A tryptophan sits immediately before the two active-site cysteines of thioredoxin, presenting a broad aromatic ring on a surface loop. Our target is a thioredoxin from Cyanobacteriota, and our binder is a helical miniprotein of 82 residues. The structures and binding effects that follow, however plausible, are computed predictions and not measurements.

The target sequence: MVLSLNERSFKQEVLEATTPVLVNFWAPWCGICLLINPVLKGFEAEWGETVKIVGINADQTLKLASTYRIATLPTLILFDGGSIIHRIEGFQGRDDLTRELRSLLLTTQKSHSYSQLQPAINS

The starting binder: GKLSEKELERRLEEFLREYVDPIGDSMLRRILRQHHRVIFREGIDVEEFFSKIKVDEAPKKYREVEKEFKEFLLEVAEEYNQ

Folding the sequences together gives this model.
Amino acid sequence: MVLSLNERSFKQEVLEATTPVLVNFWAPWCGICLLINPVLKGFEAEWGETVKIVGINADQTLKLASTYRIATLPTLILFDGGSIIHRIEGFQGRDDLTRELRSLLLTTQKSHSYSQLQPAINS
Amino acid sequence: GKLSEKELERRLEEFLREYVDPIGDSMLRRILRQHHRVIFREGIDVEEFFSKIKVDEAPKKYREVEKEFKEFLLEVAEEYNQ
């Protein structure tokens, strides 16, 4: 289930979240934005316990779109601990997006696991 | 199909230059390029693609070019699928 946010709820649901959050900037007139919904739904079904997914209608949140310099739609931004970890700008196809999401997930898993493994490497 | 991928790209650039570049909106240009790429790469029916879009909620600039872009895609799709 993709939660739709506005500017008021963004801080609470994204910046202050205790899990990584994938933010999907979209618009109802953006045809390719509508095409990614099944891919995001599949990703959420598999990984929603690890990464929260939320949607932001860029036309209704112009301040957020400006703040994060949204230059095309769709744009997906991964936040972790309130910081931007990765951006996926645009859409090249469903298979490409699926691969990018899988790569992004591996990056998130490495980030969380790396700090626990680093002391062993130094010995 | 009668059109090569190179000719598809050339026709798109011609459309963008004529109808979109005068508007001066780089986001619009990028979005339309992505629409073209996805439609042809995934074989999406042009009429079906546009039936899902909430064009009435679009910025004025998008509405002014959307009709021309749809007509362009219909023409090219017919040639590409021949």

That tryptophan is the target's Trp29. The site extends from its loop to Ile32 and Leu35 on the adjoining helix, and across to two other stretches of the target, Ile70 to Leu73 and Gly90 to Asp96. The binder lays its second helix across this surface, while a later loop and its fourth helix approach Trp29. Each design is made from the current lead and compared with it, beginning with the starting binder. Mutations always refer to the binder.

The M27I/R41H variant is predicted to bind less strongly than the starting binder. Both positions lie on helix 2. The binder's Met27 rests against the target's Ala71 and Thr72, whereas the shorter isoleucine reaches only Ala71. The binder's Arg41 forms a salt bridge with the target's Asp96 and a hydrogen bond to the Gln92 backbone. Histidine, shorter and mostly uncharged, makes neither. Either loss could be responsible.

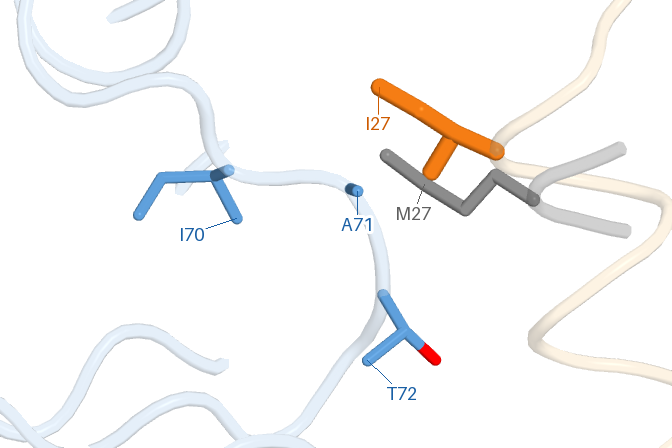
M27I beside the target's Ile70, Ala71 and Thr72, with the old side chain in gray, the new one in orange and target residues in blue. Only one of the repeated predictions is pictured each time, with dashes for its possible hydrogen bonds; the discussion ignores those that don't recur across predictions.

The verdict on M27F/E66L is greatly improved predicted binding. Phenylalanine at 27 keeps methionine's contacts and adds the target's Trp29 and Leu73. On helix 4, the binder's Glu66 has no steady partner, but leucine there packs against Trp29. Both mutations bring nonpolar surface to the tryptophan, a plausible source of the gain, though we cannot divide the credit. This design becomes the current lead.

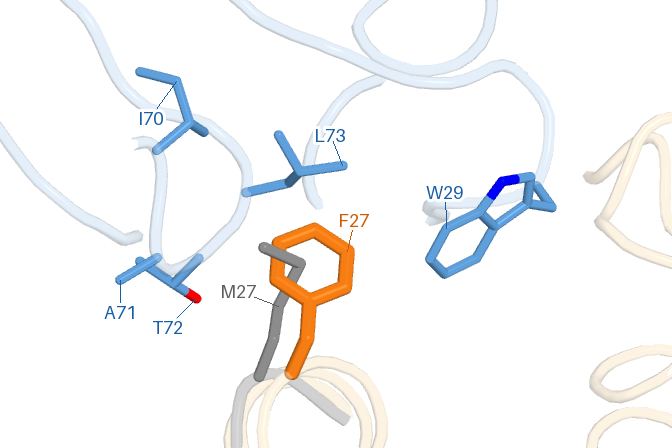
M27F among the target's Trp29, Ala71, Thr72 and Leu73.

Consider Q34S/I44A/Y62F. Relative to the current lead, predicted affinity is sharply lowered. From helix 2, the binder's Gln34 packs on the target's Ile32 and hydrogen-bonds to Thr72 and the Phe91 backbone. Serine is too short to do the same. Alanine at loop position 44 gives up isoleucine's contact with the target's Leu35. Phenylalanine at 62, on helix 4, still meets Trp29 as tyrosine does, so the two truncations are the likelier causes.

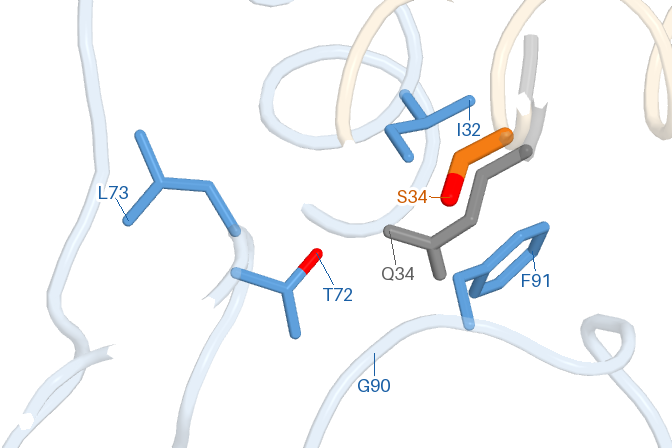
Q34S near the target's Ile32, Thr72 and Phe91.

The E18K/V38I variant is expected to bind about as strongly as the current lead, which stays in place. Position 18, on helix 1, has no stable contact with the target whichever charge it carries. On helix 2, the binder's Val38 touches the target's Ile32 and Phe91, while the slightly larger isoleucine touches Phe91 alone.

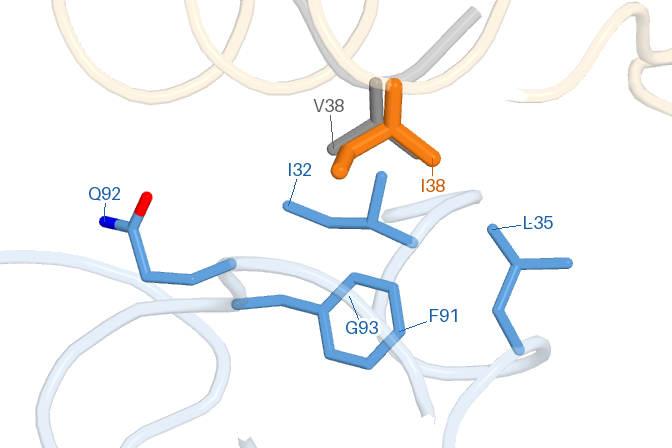
V38I with the target's Ile32, Leu35 and Phe91.

For V38I/K54E, the computed verdict is essentially unchanged binding. This time the binder's Ile38 contacts both Ile32 and Phe91 of the target. Loop residue 54 keeps its packing and hydrogen bond with the target's Pro28. That bond joins backbone to backbone, which may explain why reversing the side chain's charge is tolerated. Neither mutation is kept.

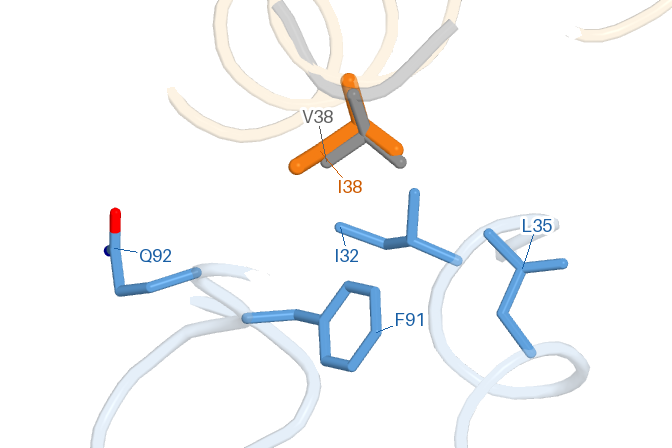
V38I facing the target's Ile32 and Phe91.

With Q34N/I53R/P59K, predicted affinity falls steeply. No reliable bound arrangement emerges, so we can reason only from what is removed. Asparagine shortens the reach of the binder's hydrogen-bonding Gln34. In the binder's loop, Ile53 packs against the target's Trp29 and Gly31, and Pro59 against Trp29 and Asp59. Long, charged side chains would seem poor substitutes beside the aromatic ring.

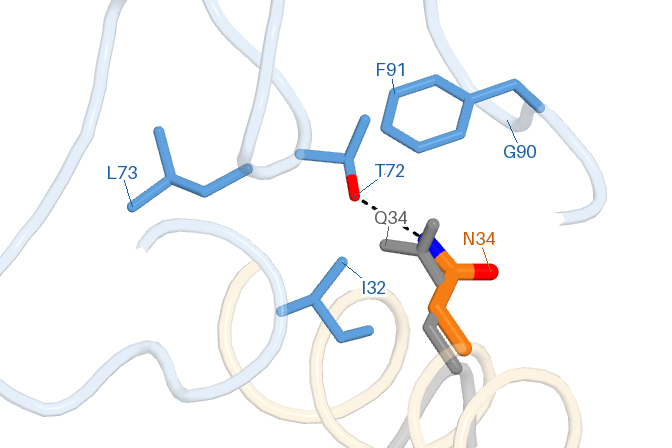
Q34N by the target's Ile32, Thr72 and Phe91.

The R30T/E57W/A58S variant is predicted to bind far less strongly, and its placement on the target is uncertain. In the current lead, Arg30 on helix 2 hydrogen-bonds to the backbone of the target's Ala71, while loop residues Glu57 and Ala58 lie against the target's Pro28 and Trp29 respectively. Threonine lacks arginine's reach and tryptophan may crowd the loop, but these are conjectures.

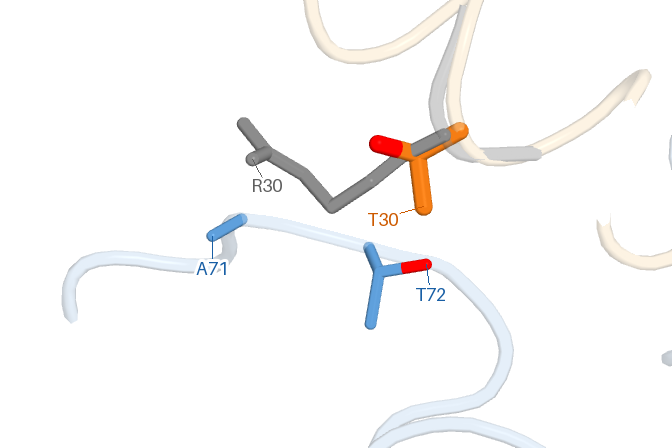
R30T near the target's Ala71 and Thr72, with the variant laid onto the earlier design's pose.

The verdict on R30M/P59D is much reduced predicted binding, with the binder docked differently. Its Met30 packs on the target's Ala71 and Thr72, but cannot donate arginine's hydrogen bond. Aspartate at 59 loses proline's contact with Trp29 and only grazes the target's Lys63. In the old arrangement it would sit beside the target's own Asp59, so charge repulsion may contribute.

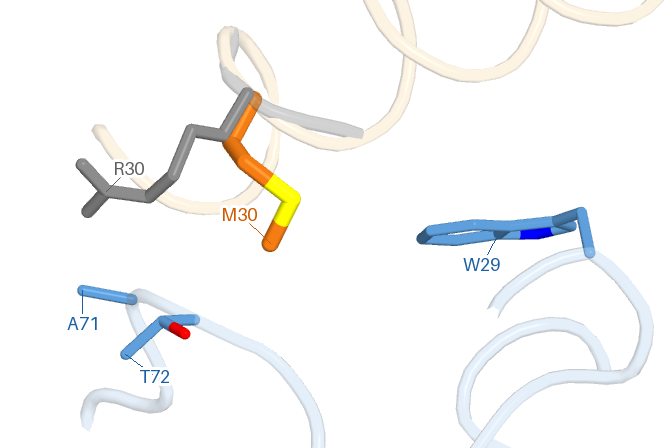
R30M with the target's Trp29, Ala71 and Thr72, the old binder laid onto the new pose.

Consider H35R/E42R, both on helix 2. Expected affinity is greatly lowered, and the complex cannot be modelled with confidence. The binder's His35 fits against the target's Cys30, Gly31 and Ile32 and hydrogen-bonds to the Gly31 backbone, so arginine may be too long for the space. The binder's Glu42 only brushes Gly93 in the current lead, but arginine there would bring positive charge toward the target's Arg94.

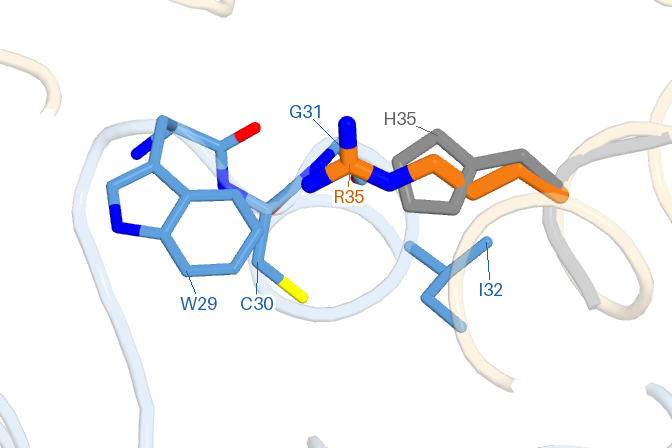
H35R beside the target's Cys30, Gly31 and Ile32, with the variant laid onto the earlier design's pose.

The I53Q/E57D variant is expected to bind less strongly. The contacts offer little explanation, since the binder's Gln53 still meets the target's Trp29 and Gly31, and its Asp57 still meets Pro28. A polar amide may simply be a poorer cover for tryptophan than isoleucine's hydrocarbon.

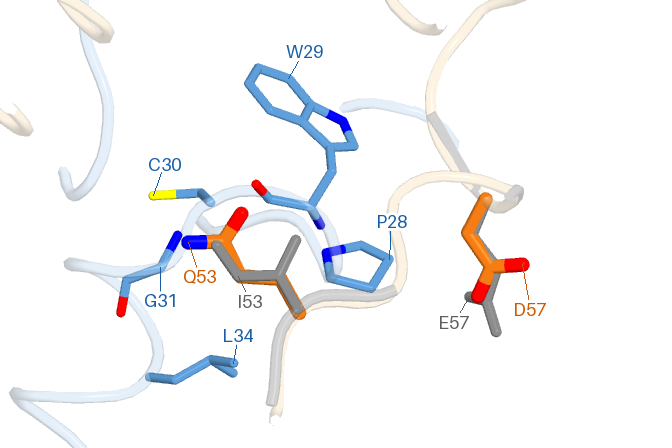
I53Q and E57D around the target's Pro28, Trp29 and Gly31.

For I53G/P59K, the prediction is greatly reduced binding. The binder shifts to another pose, and neither new residue holds a steady contact with the target. Glycine removes a side chain that covers the target's Trp29, and lysine replaces a rigid ring that does likewise. Both may also make the loop more flexible and costlier to order.

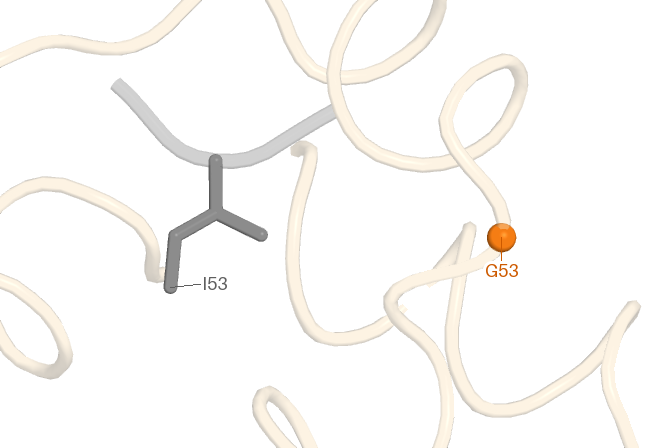
I53G with the old binder laid onto the new pose, where no target residue is close enough to be drawn.

Now take L28M/Q34S/I44L. Its computed affinity is below that of the current lead. Methionine at 28, on helix 2, packs against the target's Trp29, which leucine only skims. However, the binder's Ser34 again lacks glutamine's hydrogen bonds, and its Leu44 makes only glancing contact with the target's Leu35 and Arg94. These losses apparently outweigh the added packing.

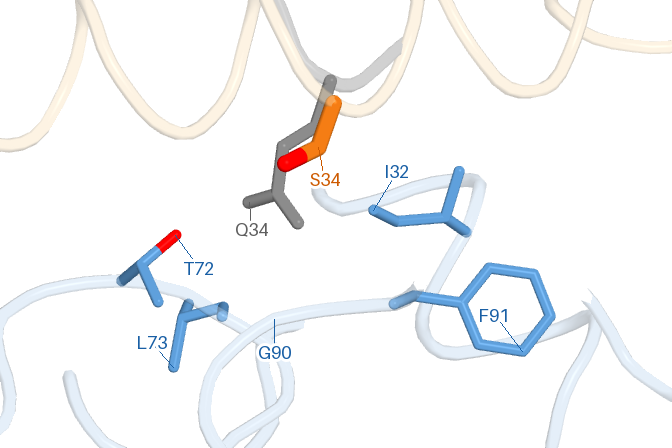
Q34S with the target's Ile32, Thr72 and Phe91.

The E57D/A58R/L66F variant is predicted to bind more weakly. The binder's Arg58 touches the target's Trp29 and gains a salt bridge with Asp59, and its Phe66 maintains leucine's contact with Trp29. Yet its Asp57 lets go of Pro28, and its unmutated Pro59 and Tyr62 both come away from the tryptophan. A new salt bridge need not pay for disturbed packing nearby.

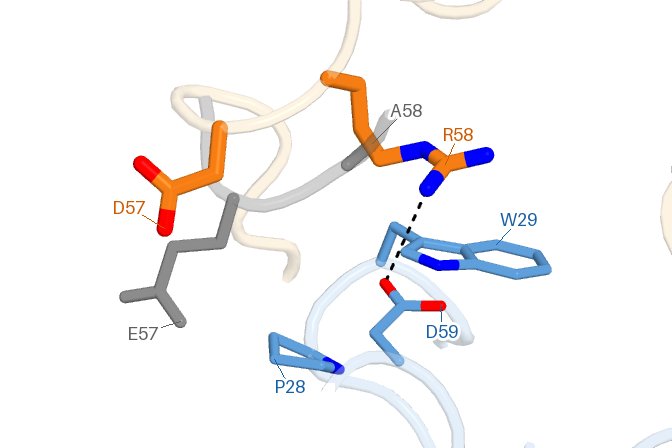
A58R and E57D near the target's Pro28, Trp29 and Asp59.

The verdict on F27H/E42D/K52M is a large drop in predicted binding. Histidine at 27 hydrogen-bonds to the backbone of the target's Ile70 and touches Ala71, but gives up phenylalanine's packing on Trp29, Thr72 and Leu73. The binder's Asp42 makes only marginal contacts. Its loop residue Met52 reaches the target's Leu35, while its Ile44 loses that contact and its Val38 loses Phe91. A polar ring in the nonpolar niche at 27 is a reasonable suspect.

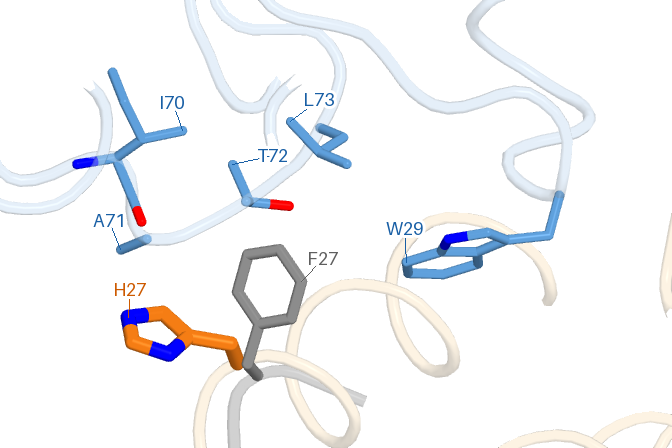
F27H among the target's Trp29, Ile70, Ala71 and Leu73.

Consider H35S/V38I/V65A. Relative to the current lead, predicted affinity is raised. Serine at 35 surrenders histidine's contacts and merely brushes the target's Ile32. The binder's Ile38 keeps valine's partners, and position 65 on helix 4 has no steady target contact before or after. Elsewhere, the binder's Phe27 gains the target's Ile70, and its Arg30 and Ile31 gain Thr72, although Arg30 loses its hydrogen bond and Phe49 loses Leu35. Since V38I appeared neutral twice, the smaller residue at 35 may be letting the helix settle, but no design tests it alone. All three mutations pass into the new lead.

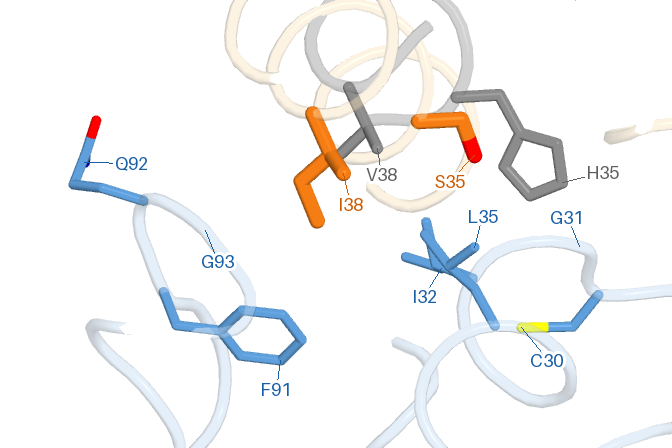
V38I and H35S beside the target's Gly31, Ile32 and Phe91.

The S35R/R37M variant is expected to bind far less strongly than this lead. The binder's Arg35 packs on the target's Ile32, Gly90 and Phe91 and hydrogen-bonds to the Glu89 backbone. Meanwhile methionine at 37, also on helix 2, loses arginine's contact with the target's Gln92, and the binder's Phe27, Arg30 and Gln34 each lose a contact. The bulky Arg35 may win its partners at its neighbors' expense.

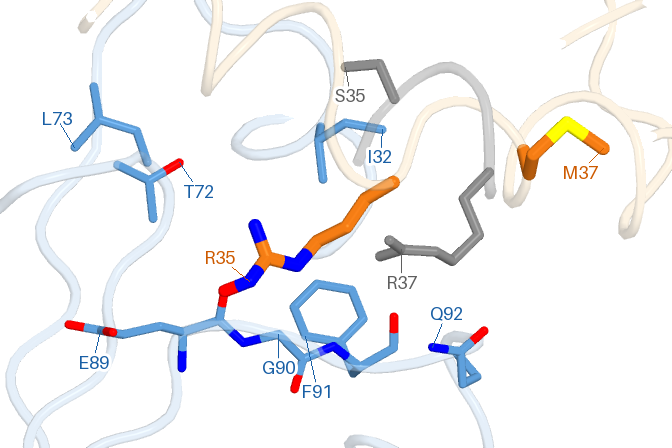
S35R and R37M with the target's Ile32, Glu89, Phe91 and Gln92.

For R33L/R41K, the computed verdict is little or no change in binding. Position 33, on helix 2, makes no lasting target contact as either residue. Lysine at 41 loses the hydrogen bond to the target's Gln92 backbone but retains the packing on Gln92 and the salt bridge with Asp96. Set beside the earlier histidine, this suggests that a long, positive side chain is what matters. The lead stands.

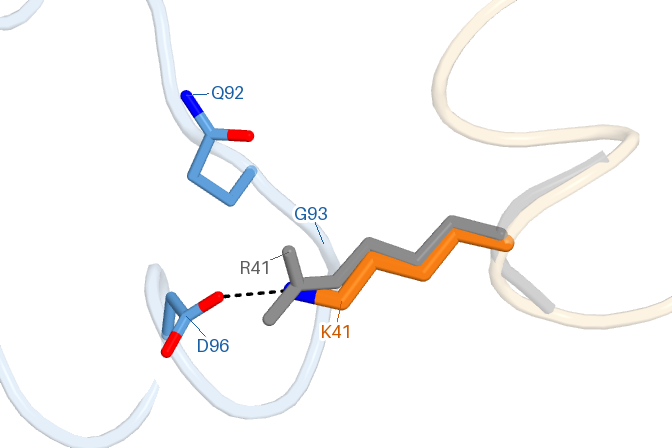
R41K near the target's Gln92 and Asp96.

With F27M/R41K, expected affinity is neither clearly raised nor lowered, and the lead again stands. The binder's Lys41 keeps the salt bridge. Its Met27 loses the target's Trp29 and Thr72 but packs on Ile70, Ala71 and Leu73, and its Arg30 regains the hydrogen bond to Ala71. An aromatic ring at 27 thus seems dispensable in this setting, which cautions against crediting the M27F/E66L gain to phenylalanine alone.

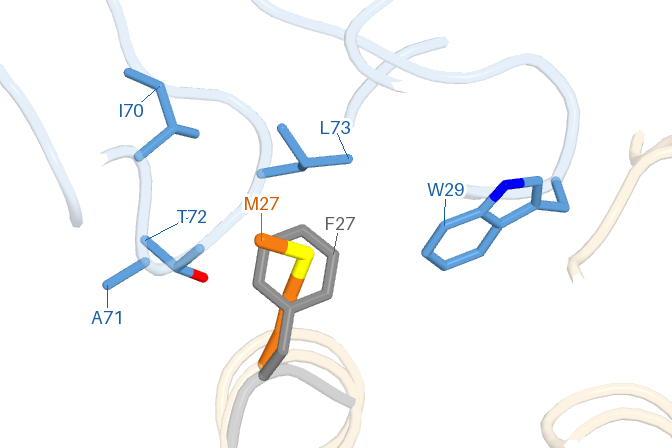
F27M among the target's Trp29, Ile70, Ala71 and Leu73.

The best design overall carries M27F/H35S/V38I/V65A/E66L. It is predicted to bind far more strongly than the starting binder, and its interface is modelled with confidence.

Its sequence: GKLSEKELERRLEEFLREYVDPIGDSFLRRILRQSHRIIFREGIDVEEFFSKIKVDEAPKKYREALKEFKEFLLEVAEEYNQ

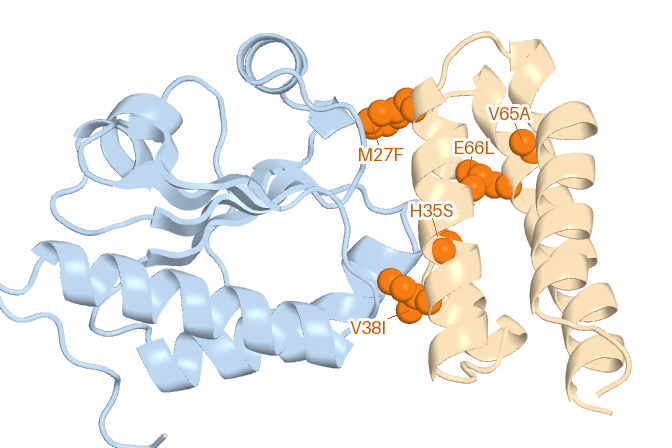
The final complex, with the target in pale blue, the binder in pale orange and side chains that differ from the start as orange spheres.

What does this target want? Mutations came in groups, so claims about single positions are inferences, but the predictions favor, above all, a nonpolar enclosure for the target's Trp29. The binder supplies it with Phe27, Ile31, Ile53, Ala58, Pro59, Tyr62 and Leu66. Position 27 suits phenylalanine or methionine, which can reach the target's Ile70 to Leu73 stretch. Valine or isoleucine at 38 covers the target's Ile32 and Phe91, and isoleucine at 44 covers Leu35. Between these patches, the best design has a small serine at 35.

The favored polar residues have reach: glutamine at 34 for the target's Phe91 backbone, arginine at 30 beside Ala71 and Thr72, and arginine or lysine at 41 for Asp96. In the best design, the binder's Glu42 also pairs with the target's Arg94. The predictions argue against shortening Gln34, placing arginine at 35 or histidine at 27 or 41, and replacing Ile53 or Pro59 with polar, charged or very flexible residues. They give little reward to a new hydrogen bond or salt bridge that comes at the cost of the surrounding packing.